The target is a putative 3-methyladenine DNA glycosylase from the Cyanobacteriota/Melainabacteria group: MPRSGPPVSKKALKPLPKGFFKQDTLAVARQLLGQWLVVPNADQGQPGIFEIVETEAYTQDDPSCHAFNGPKGRGAFLYESPGLAYVYLIYGMYHCLNVVTEPHGRGGAVLFRALAPVWYPGLAVDALTPKTAPAVLRTHGPGRLCKALGITKAGHHGIDLTSSKAPMFLAQSSAGSVPDGQIVVATRIGISKAQDWPWRFYVRQNPWVSVP

The starting binder is a 125-residue nanobody: EVQLVESGGGLVQAGGSLRLFCAASGFTFSDYDMAWLRQAPGKRREWVAYIFSQNFAFYADSVRDRFTISRDNAKNTVSLQMNSLKPEDTAIYFCAARSGTQRGLILTRSDLSHWGQGTQVTVSS

Backbone model:
Amino acid sequence: MPRSGPPVSKKALKPLPKGFFKQDTLAVARQLLGQWLVVPNADQGQPGIFEIVETEAYTQDDPSCHAFNGPKGRGAFLYESPGLAYVYLIYGMYHCLNVVTEPHGRGGAVLFRALAPVWYPGLAVDALTPKTAPAVLRTHGPGRLCKALGITKAGHHGIDLTSSKAPMFLAQSSAGSVPDGQIVVATRIGISKAQDWPWRFYVRQNPWVSVP
Amino acid sequence: EVQLVESGGGLVQAGGSLRLFCAASGFTFSDYDMAWLRQAPGKRREWVAYIFSQNFAFYADSVRDRFTISRDNAKNTVSLQMNSLKPEDTAIYFCAARSGTQRGLILTRSDLSHWGQGTQVTVSS
């Protein structure tokens, strides 16, 4: 006797909405921990999924932020639409990936410092550490994650990280944001001003964090 | 008591199709990711397909264009439609569950908290 299968319900990964990025920059930096960065076409049309495990916050009132002196030069971009990728090149070889935060007219961004792999096509591994990871999964550092994922200014600056049609986007994870008790609050790395501000956030005891 | 019970296995000729079912009970099914794994004689158990609680799915490269995982949260079932079957698909197929609240790499088998007993699939040439 032929058997009909049960009804099938298929849903795509849900991007974080633009309203999420209109929040206070520090709230976004904390609440992004545990959410996903999705690369929809990582290999042969299959997505790669990464958990966000380390972030830093930057605002217009912060002398370390590109937006500090108002909406001019490259800092002008940080005053525009929340949810856009802000990508810049440093030291000739390393890109940094940020997401723009806060409403139009307020300058803010969150830097992605580290990602932990959740799923990547073609890899059949039971365990993975940053030390043993293949190059495409070495995402434990802000320059490293950009290199691993092929993130460049030319390819990614200005993309809408809230759109599932973008070459990468930010999505609601199965487990959601990391609870506050699992977040370590620390000072930021590689800045020369406001060095004592506790605006770096990372997941407690996660091996993919770049600097614990 | 948590139970995962597989069905739908059997003998099929190469090029044929089978549909596997896994009935789940004893936990809140919609909060769990579900997976199919398989083990051929003399080989280690390998991933076949994975479906998130949000109904988004992944496949091993060897089955990607031939197999489809789906879930029915109303009936607490996950299924695996297997088309264009090959002799190398011969294996015991296991249904497994992973809590959707767990974090990190989904291929880590220590995170699979519940397993079925398996159902045999045999593909003859």
């Amino acid at each position: 006797m032929p058997r009909s299968g049960p009804p099938v319900s298929k849903k795509a990964l849900k991007p974080l909405p633009k309203g999420f990025f209109k929040q206070d920059t520090l709230a976004v930096a904390r609440q992004l921990l545990g959410q996903w960065l999705v690369v929809p076409n990582a290999d042969q049309g299959q997505p790669g999924i990464f958990e966000i495990v380390e972030t830093e916050a930057y605002t217009q009132d912060d002398p370390s932020c590109h937006a500090f002196n108002g909406p001019k030069g490259r800092g002008a971009f940080l005053y525009e639409s929340p949810g856009l990728a802000y990508v810049y090149l440093i030291y000739g070889m390393y890109h940094c990936l940020n997401v723009v935060t806060e409403p139009h007219g307020r300058g803010g961004a969150v830097l992605f410092r580290a990602l932990a792999p959740v799923w990547y096509p073609g890899l059949a591994v039971d365990a993975l550490t940053p030390k043993t990871a293949p190059a495409v999964l070495r995402t434990h550092g802000p320059g490293r994650l950009c290199k691993a994922l092929g993130i460049t200014k030319a390819g990614h600056h200005g993309i809408d990280l809230t759109s599932s049609k973008a070459p990468m986007f930010l999505a609601q994870s199965s487990a959601g944001s990391v609870p506050d008790g699992q977040i370590v609050v620390a000072t930021r790395i590689g800045i020369s001003k406001a060095q004592d501000w506790p605006w770096r956030f990372y997941v407690r005891q996660n091996p993919w964090v770049s600097v614990p | 008591e948590v139970q995962l019970v597989e069905s739908g296995g059997g003998l099929v000729q190469a090029g044929g199709s089978l549909r596997l079912f896994c009935a789940a009970s004893g936990f809140t099914f919609s909060d769990y990711d579900m997976a199919w794994l398989r083990q051929a004689p003399g080989k280690r158990r390998e991933w076949v397909a994975y479906i998130f609680s949000q109904n988004f799915a992944f496949y091993a490269d060897s089955v990607r264009d031939r197999f489809t995982i789906s879930r029915d949260n109303a009936k607490n079932t996950v299924s695996l439609q297997m088309n264009s079957l090959k002799p190398e698909d011969t294996a015991i197929y296991f249904c497994a569950a992973r809590s959707g609240t767990q974090r990190g790499l989904i291929l880590t088998r220590s995170d699979l908290s519940h397993w079925g007993q398996g159902t045999q699939v045999t593909v003859s040439s």

The site combines strands carrying target W36, I49, E51, V118 and W119 with loops around P47, D126 and S174. The nanobody meets it mainly through CDR2 and CDR3. Numbering runs sequentially along each chain rather than following an antibody scheme.

Nothing here is measured: every structure and outcome is a computer prediction. Each round makes one substitution in the parent, the best design so far, and compares the two.

## Round 1: N55→E

Binder N55, in CDR2, brushes target S9 and K11. What does a negatively charged glutamate do here?

Result: A large predicted loss, so N55 stays. The variant cannot be placed reliably on the target. Nearby K11 might seem a natural partner for an acid, and the contacts do not explain the loss.

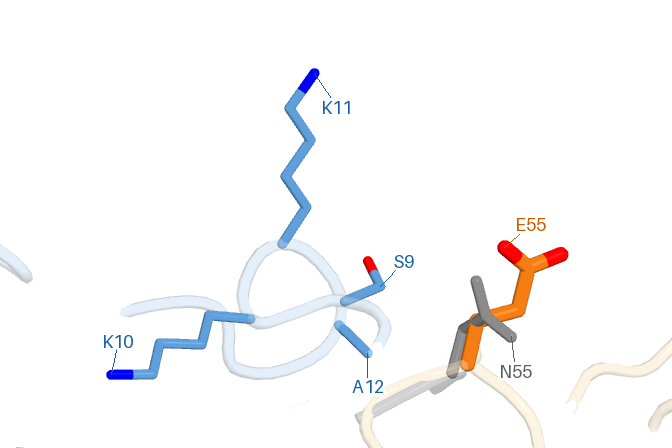
N55→E beside target S9, K10, K11 and A12, with the old side chain gray, the new one orange and target residues blue. The close-ups each come from a single predicted structure, whose polar contacts are dashed; the description keeps to bonds found in a majority of the models.

## Round 2: I106→L

In CDR3, binder I106 makes a backbone-to-backbone hydrogen bond with target V118 and rests against V118 and W119. How does its isomer leucine compare?

Result: The modelled interface deteriorates sharply, and I106 is kept. No dependable pose emerges. Isoleucine branches next to the backbone, which may favor the extended shape needed to pair with the target strand.

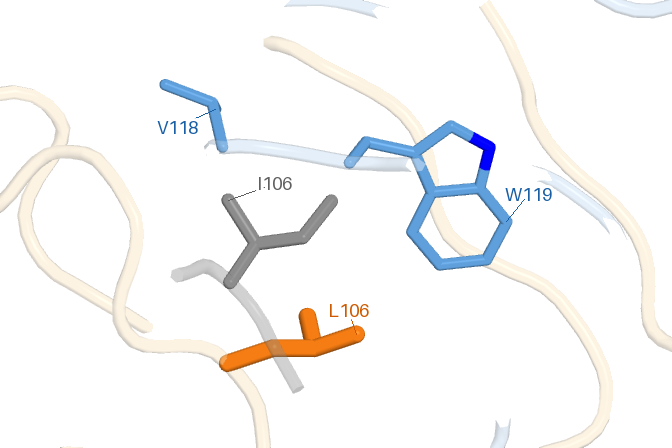
I106→L, overlaid on the parent's pose, with target V118 and W119.

## Round 3: R103→W

Binder R103, in CDR3, forms a salt bridge with target E51, lies against A175 and V178, and hydrogen-bonds to the backbone of G176 and S177. What happens with tryptophan?

Result: The predicted loss is large, and the parent stands. The variant's placement is uncertain, but a rigid, neutral ring probably cannot replace arginine's charge and multiple hydrogen-bond donors.

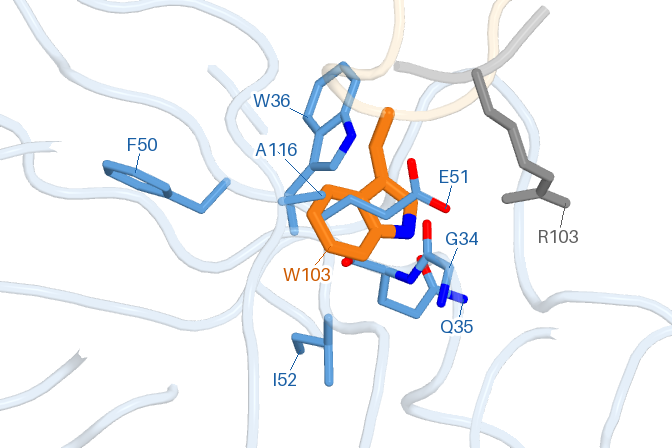
R103→W, overlaid on the parent's pose, near target G34, W36 and E51.

## Round 4: Q54→D

Binder Q54, in CDR2, touches target S174 and hydrogen-bonds to the backbone of Q172. How does a shorter, acidic side chain fare?

Result: The modelled interface deteriorates badly, so Q54 remains. With no trustworthy pose, the cause is an inference: aspartate has less reach and lacks glutamine's hydrogen-bond donor.

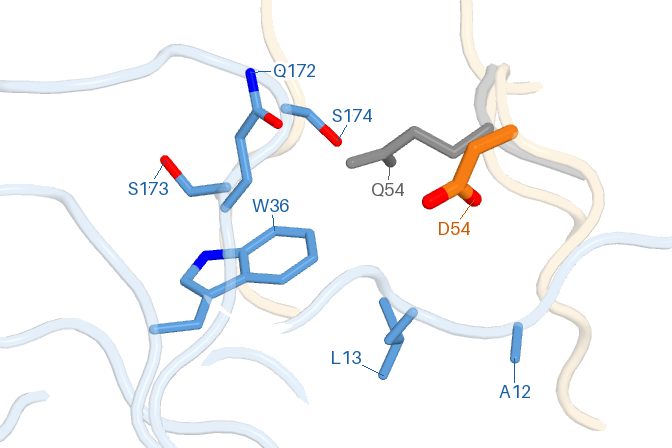
Q54→D, overlaid on the parent's pose, near target W36, Q172 and S174.

## Round 5: G100→A

Binder G100, in CDR3, grazes target S174 and A175. What does adding a methyl group do?

Result: A predicted gain, and A100 is carried forward. Alanine makes the same light contacts, while binder Q54 loses its hydrogen bond to target Q172. The contacts do not account for the gain; alanine may steady the loop by restricting its backbone.

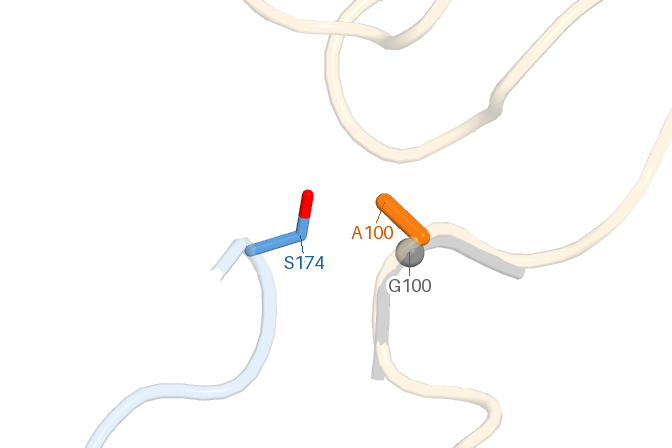
G100→A beside target S174.

## Round 6: Y59→A

Binder Y59, in CDR2, makes only glancing contact with target Q46. What follows from removing its ring?

Result: The modelled interface is essentially unchanged, and the parent keeps Y59. Alanine has no consistent contact with the target, suggesting that the ring's touch contributes little.

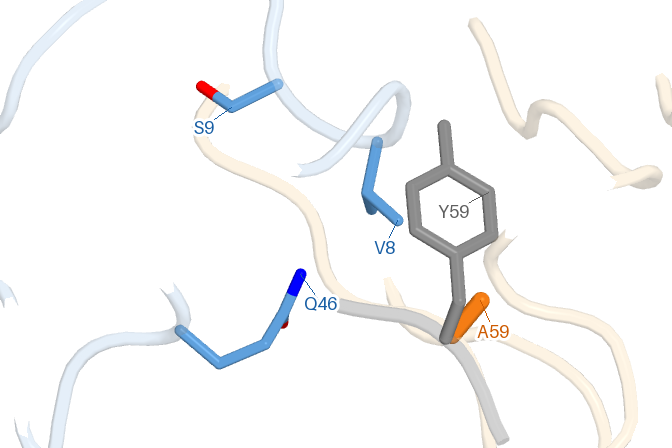
Y59→A with target V8, S9 and Q46.

## Round 7: R109→N

Binder R109, in CDR3, forms a salt bridge with target D126 in the starting design but only skims it in the current parent. How does neutral asparagine compare?

Result: Neither a predicted gain nor a loss, so R109 stays. Asparagine also skims D126, and binder T108 loses its hydrogen bond to that residue's backbone. The charge at 109 appears dispensable.

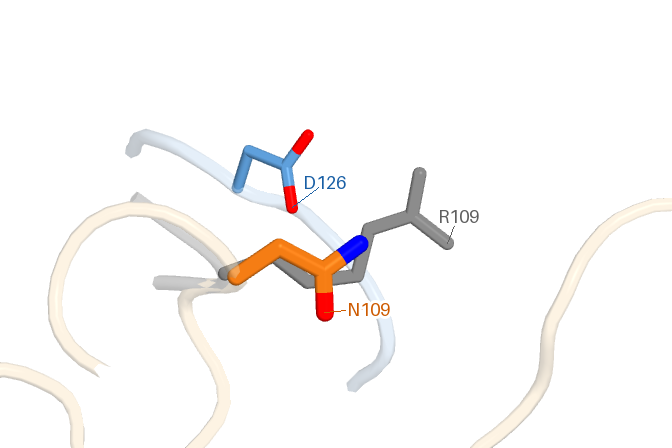
R109→N beside target D126.

## Round 8: I106→F

Binder I106 still pairs with the backbone of target V118 and leans on W119. What does an aromatic side chain do there?

Result: A steep predicted loss leaves I106 in place. The model finds no convincing arrangement. Since leucine and phenylalanine are both hydrophobic, isoleucine's particular shape probably matters here.

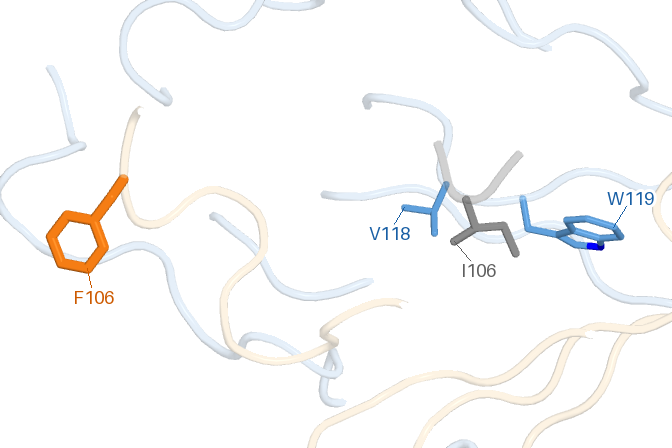
I106→F, overlaid on the parent's pose, with target V118 and W119.

## Round 9: G104→I

Binder G104, in CDR3, lightly touches target E51, P117 and V118. What if it carries a branched hydrophobic side chain?

Result: The modelled interface deteriorates severely, and G104 is retained. The variant has no reliable pose. Isoleucine may crowd the target or prevent a backbone turn that glycine allows.

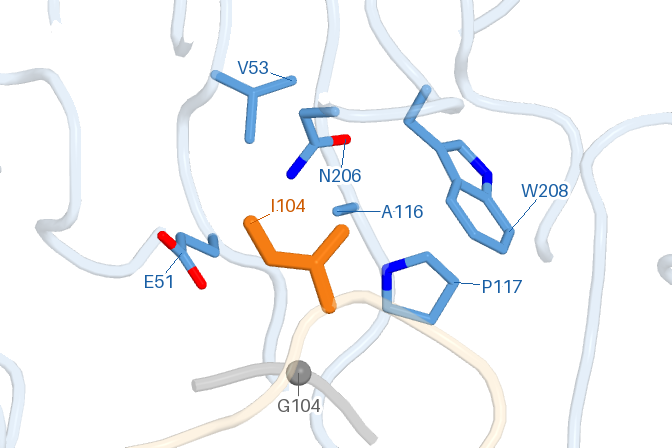
G104→I, overlaid on the parent's pose, near target E51, P117 and W208.

## Round 10: S53→N

Binder S53, in CDR2, just reaches target S174. How does a somewhat larger polar residue fare?

Result: The predicted loss is large, so serine stays. The complex cannot be modelled with confidence. So light a contact does not explain this, though serine might help shape CDR2.

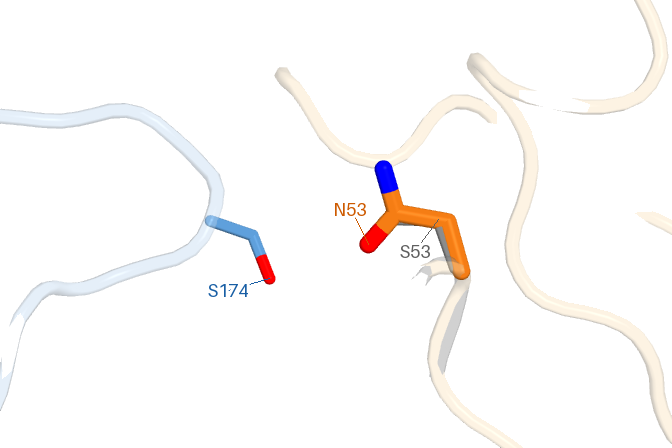
S53→N, overlaid on the parent's pose, beside target S174.

## Round 11: F58→K

Binder F58, in CDR2, sits against target P47, I49 and W119. What happens when lysine replaces the ring?

Result: A heavy predicted loss, and the parent is unchanged. No clear pose is found, plausibly because burying a charge against this nonpolar patch is costly.

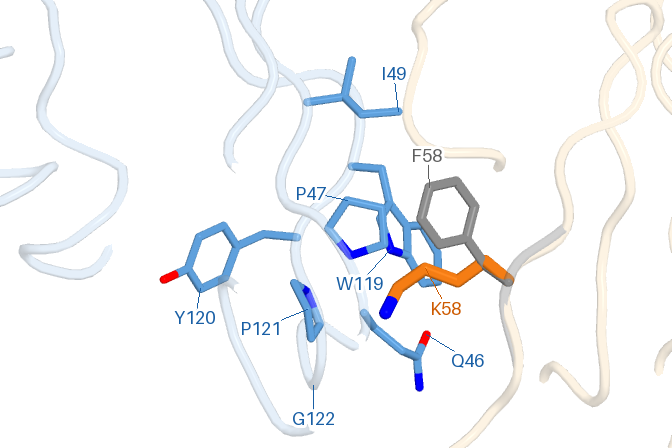
F58→K, overlaid on the parent's pose, near target P47, I49 and W119.

## Round 12: F58→L

Binder F58 covers the same patch of target P47, I49 and W119. How does the smaller, nonpolar leucine compare?

Result: The modelled interface improves greatly, and this variant becomes the parent. L58 nestles against P47 and W119 but no longer against I49. Taken with the lysine variant, this suggests that the patch favors a hydrophobic residue and accommodates leucine more comfortably than a ring.

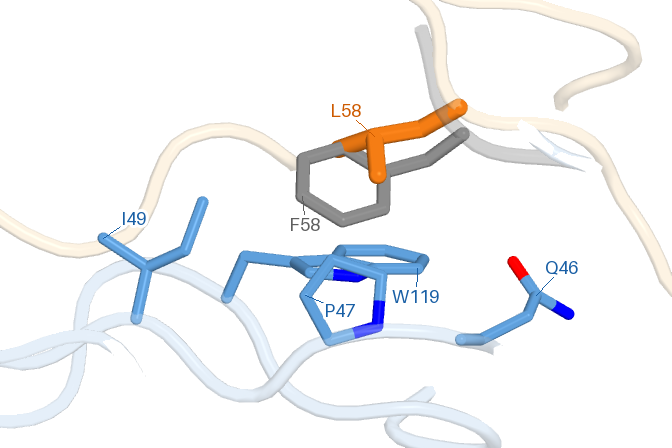
F58→L with target Q46, P47, I49 and W119.

## Round 13: R103→N

Binder R103 retains its salt bridge to target E51 and its contacts along A175 to V178, and now also hydrogen-bonds to the backbone of G34. What does a short amide do instead?

Result: A large predicted loss, so R103 is kept. The variant's position is unresolved. Asparagine, like tryptophan, lacks arginine's positive charge and flexible reach, which probably sustain this network together.

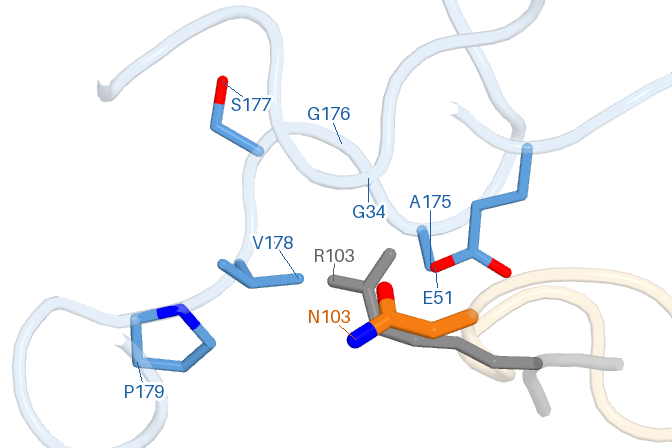
R103→N, overlaid on the parent's pose, near target G34, E51, G176 and S177.

## Round 14: N55→G

In this parent, binder N55 has no persistent target contact. What happens without its side chain?

Result: The modelled interface holds level, and N55 remains. Glycine grazes target K11, while binder T108 trades its hydrogen bond to the backbone of target D126 for simple packing. The earlier loss therefore probably reflects glutamate's charge or length more than a need for asparagine.

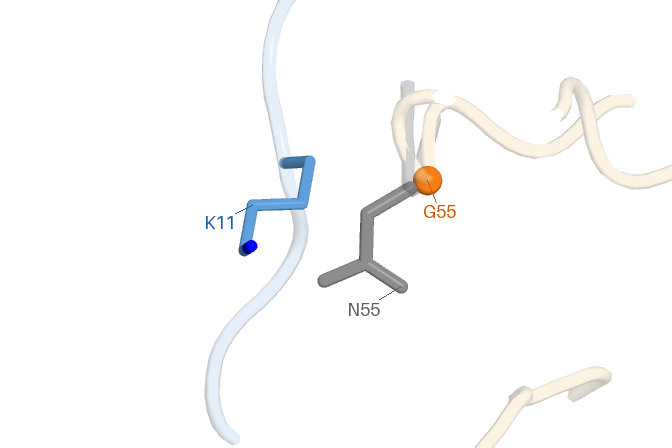
N55→G beside target K11.

## Round 15: L112→Y

Binder L112, late in CDR3, makes no lasting contact with the target. What does tyrosine do here?

Result: A predicted gain, and Y112 is adopted. It has no steady contact either, but other residues shift. Binder D61 gains a hydrogen bond to the backbone of target G122, binder L107 meets target V125, and binder L105 exchanges target V118 for D126. Tyrosine may act indirectly by changing how CDR3 sits.

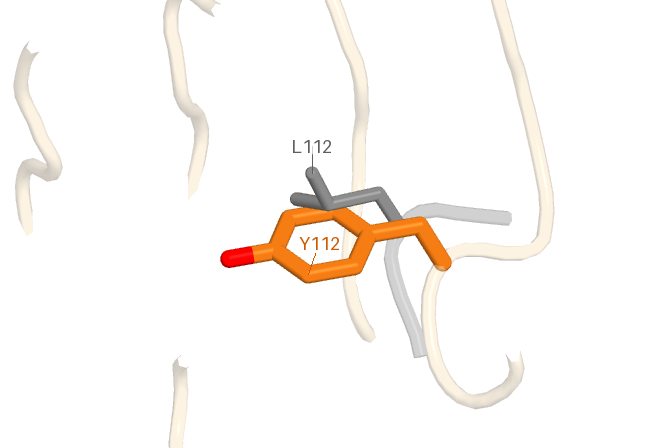
L112→Y, with no target residue close enough to be drawn.

## What this target wants

The best design carries G100→A, F58→L and L112→Y, a large predicted gain over the start with a confidently modelled interface: EVQLVESGGGLVQAGGSLRLFCAASGFTFSDYDMAWLRQAPGKRREWVAYIFSQNFALYADSVRDRFTISRDNAKNTVSLQMNSLKPEDTAIYFCAARSATQRGLILTRSDYSHWGQGTQVTVSS

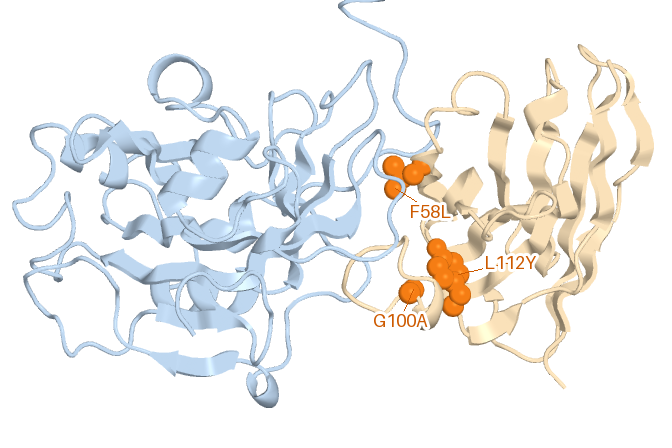
The final complex, with the target pale blue, the binder pale orange and side chains that differ from the start as orange spheres.

The predictions favor arginine at binder position 103, pairing with target E51 and bonding to nearby backbone, and isoleucine at 106, lying along target V118 and W119. At binder position 58 they prefer leucine against target P47 and W119, well ahead of phenylalanine and lysine. Binder F52, F56 and L107 add nonpolar contacts, and framework R44 and R64 form salt bridges with target D126 and D43, although no substitution tests these five.

Positions with little contact matter too. The predictions favor binder A100 and Y112, possibly for loop shape, and are indifferent to Y59→A, R109→N and N55→G. They disfavor the acids tried at binder positions 54 and 55, the larger residues tried at 53 and 104, and a charge on the nonpolar patch facing 58.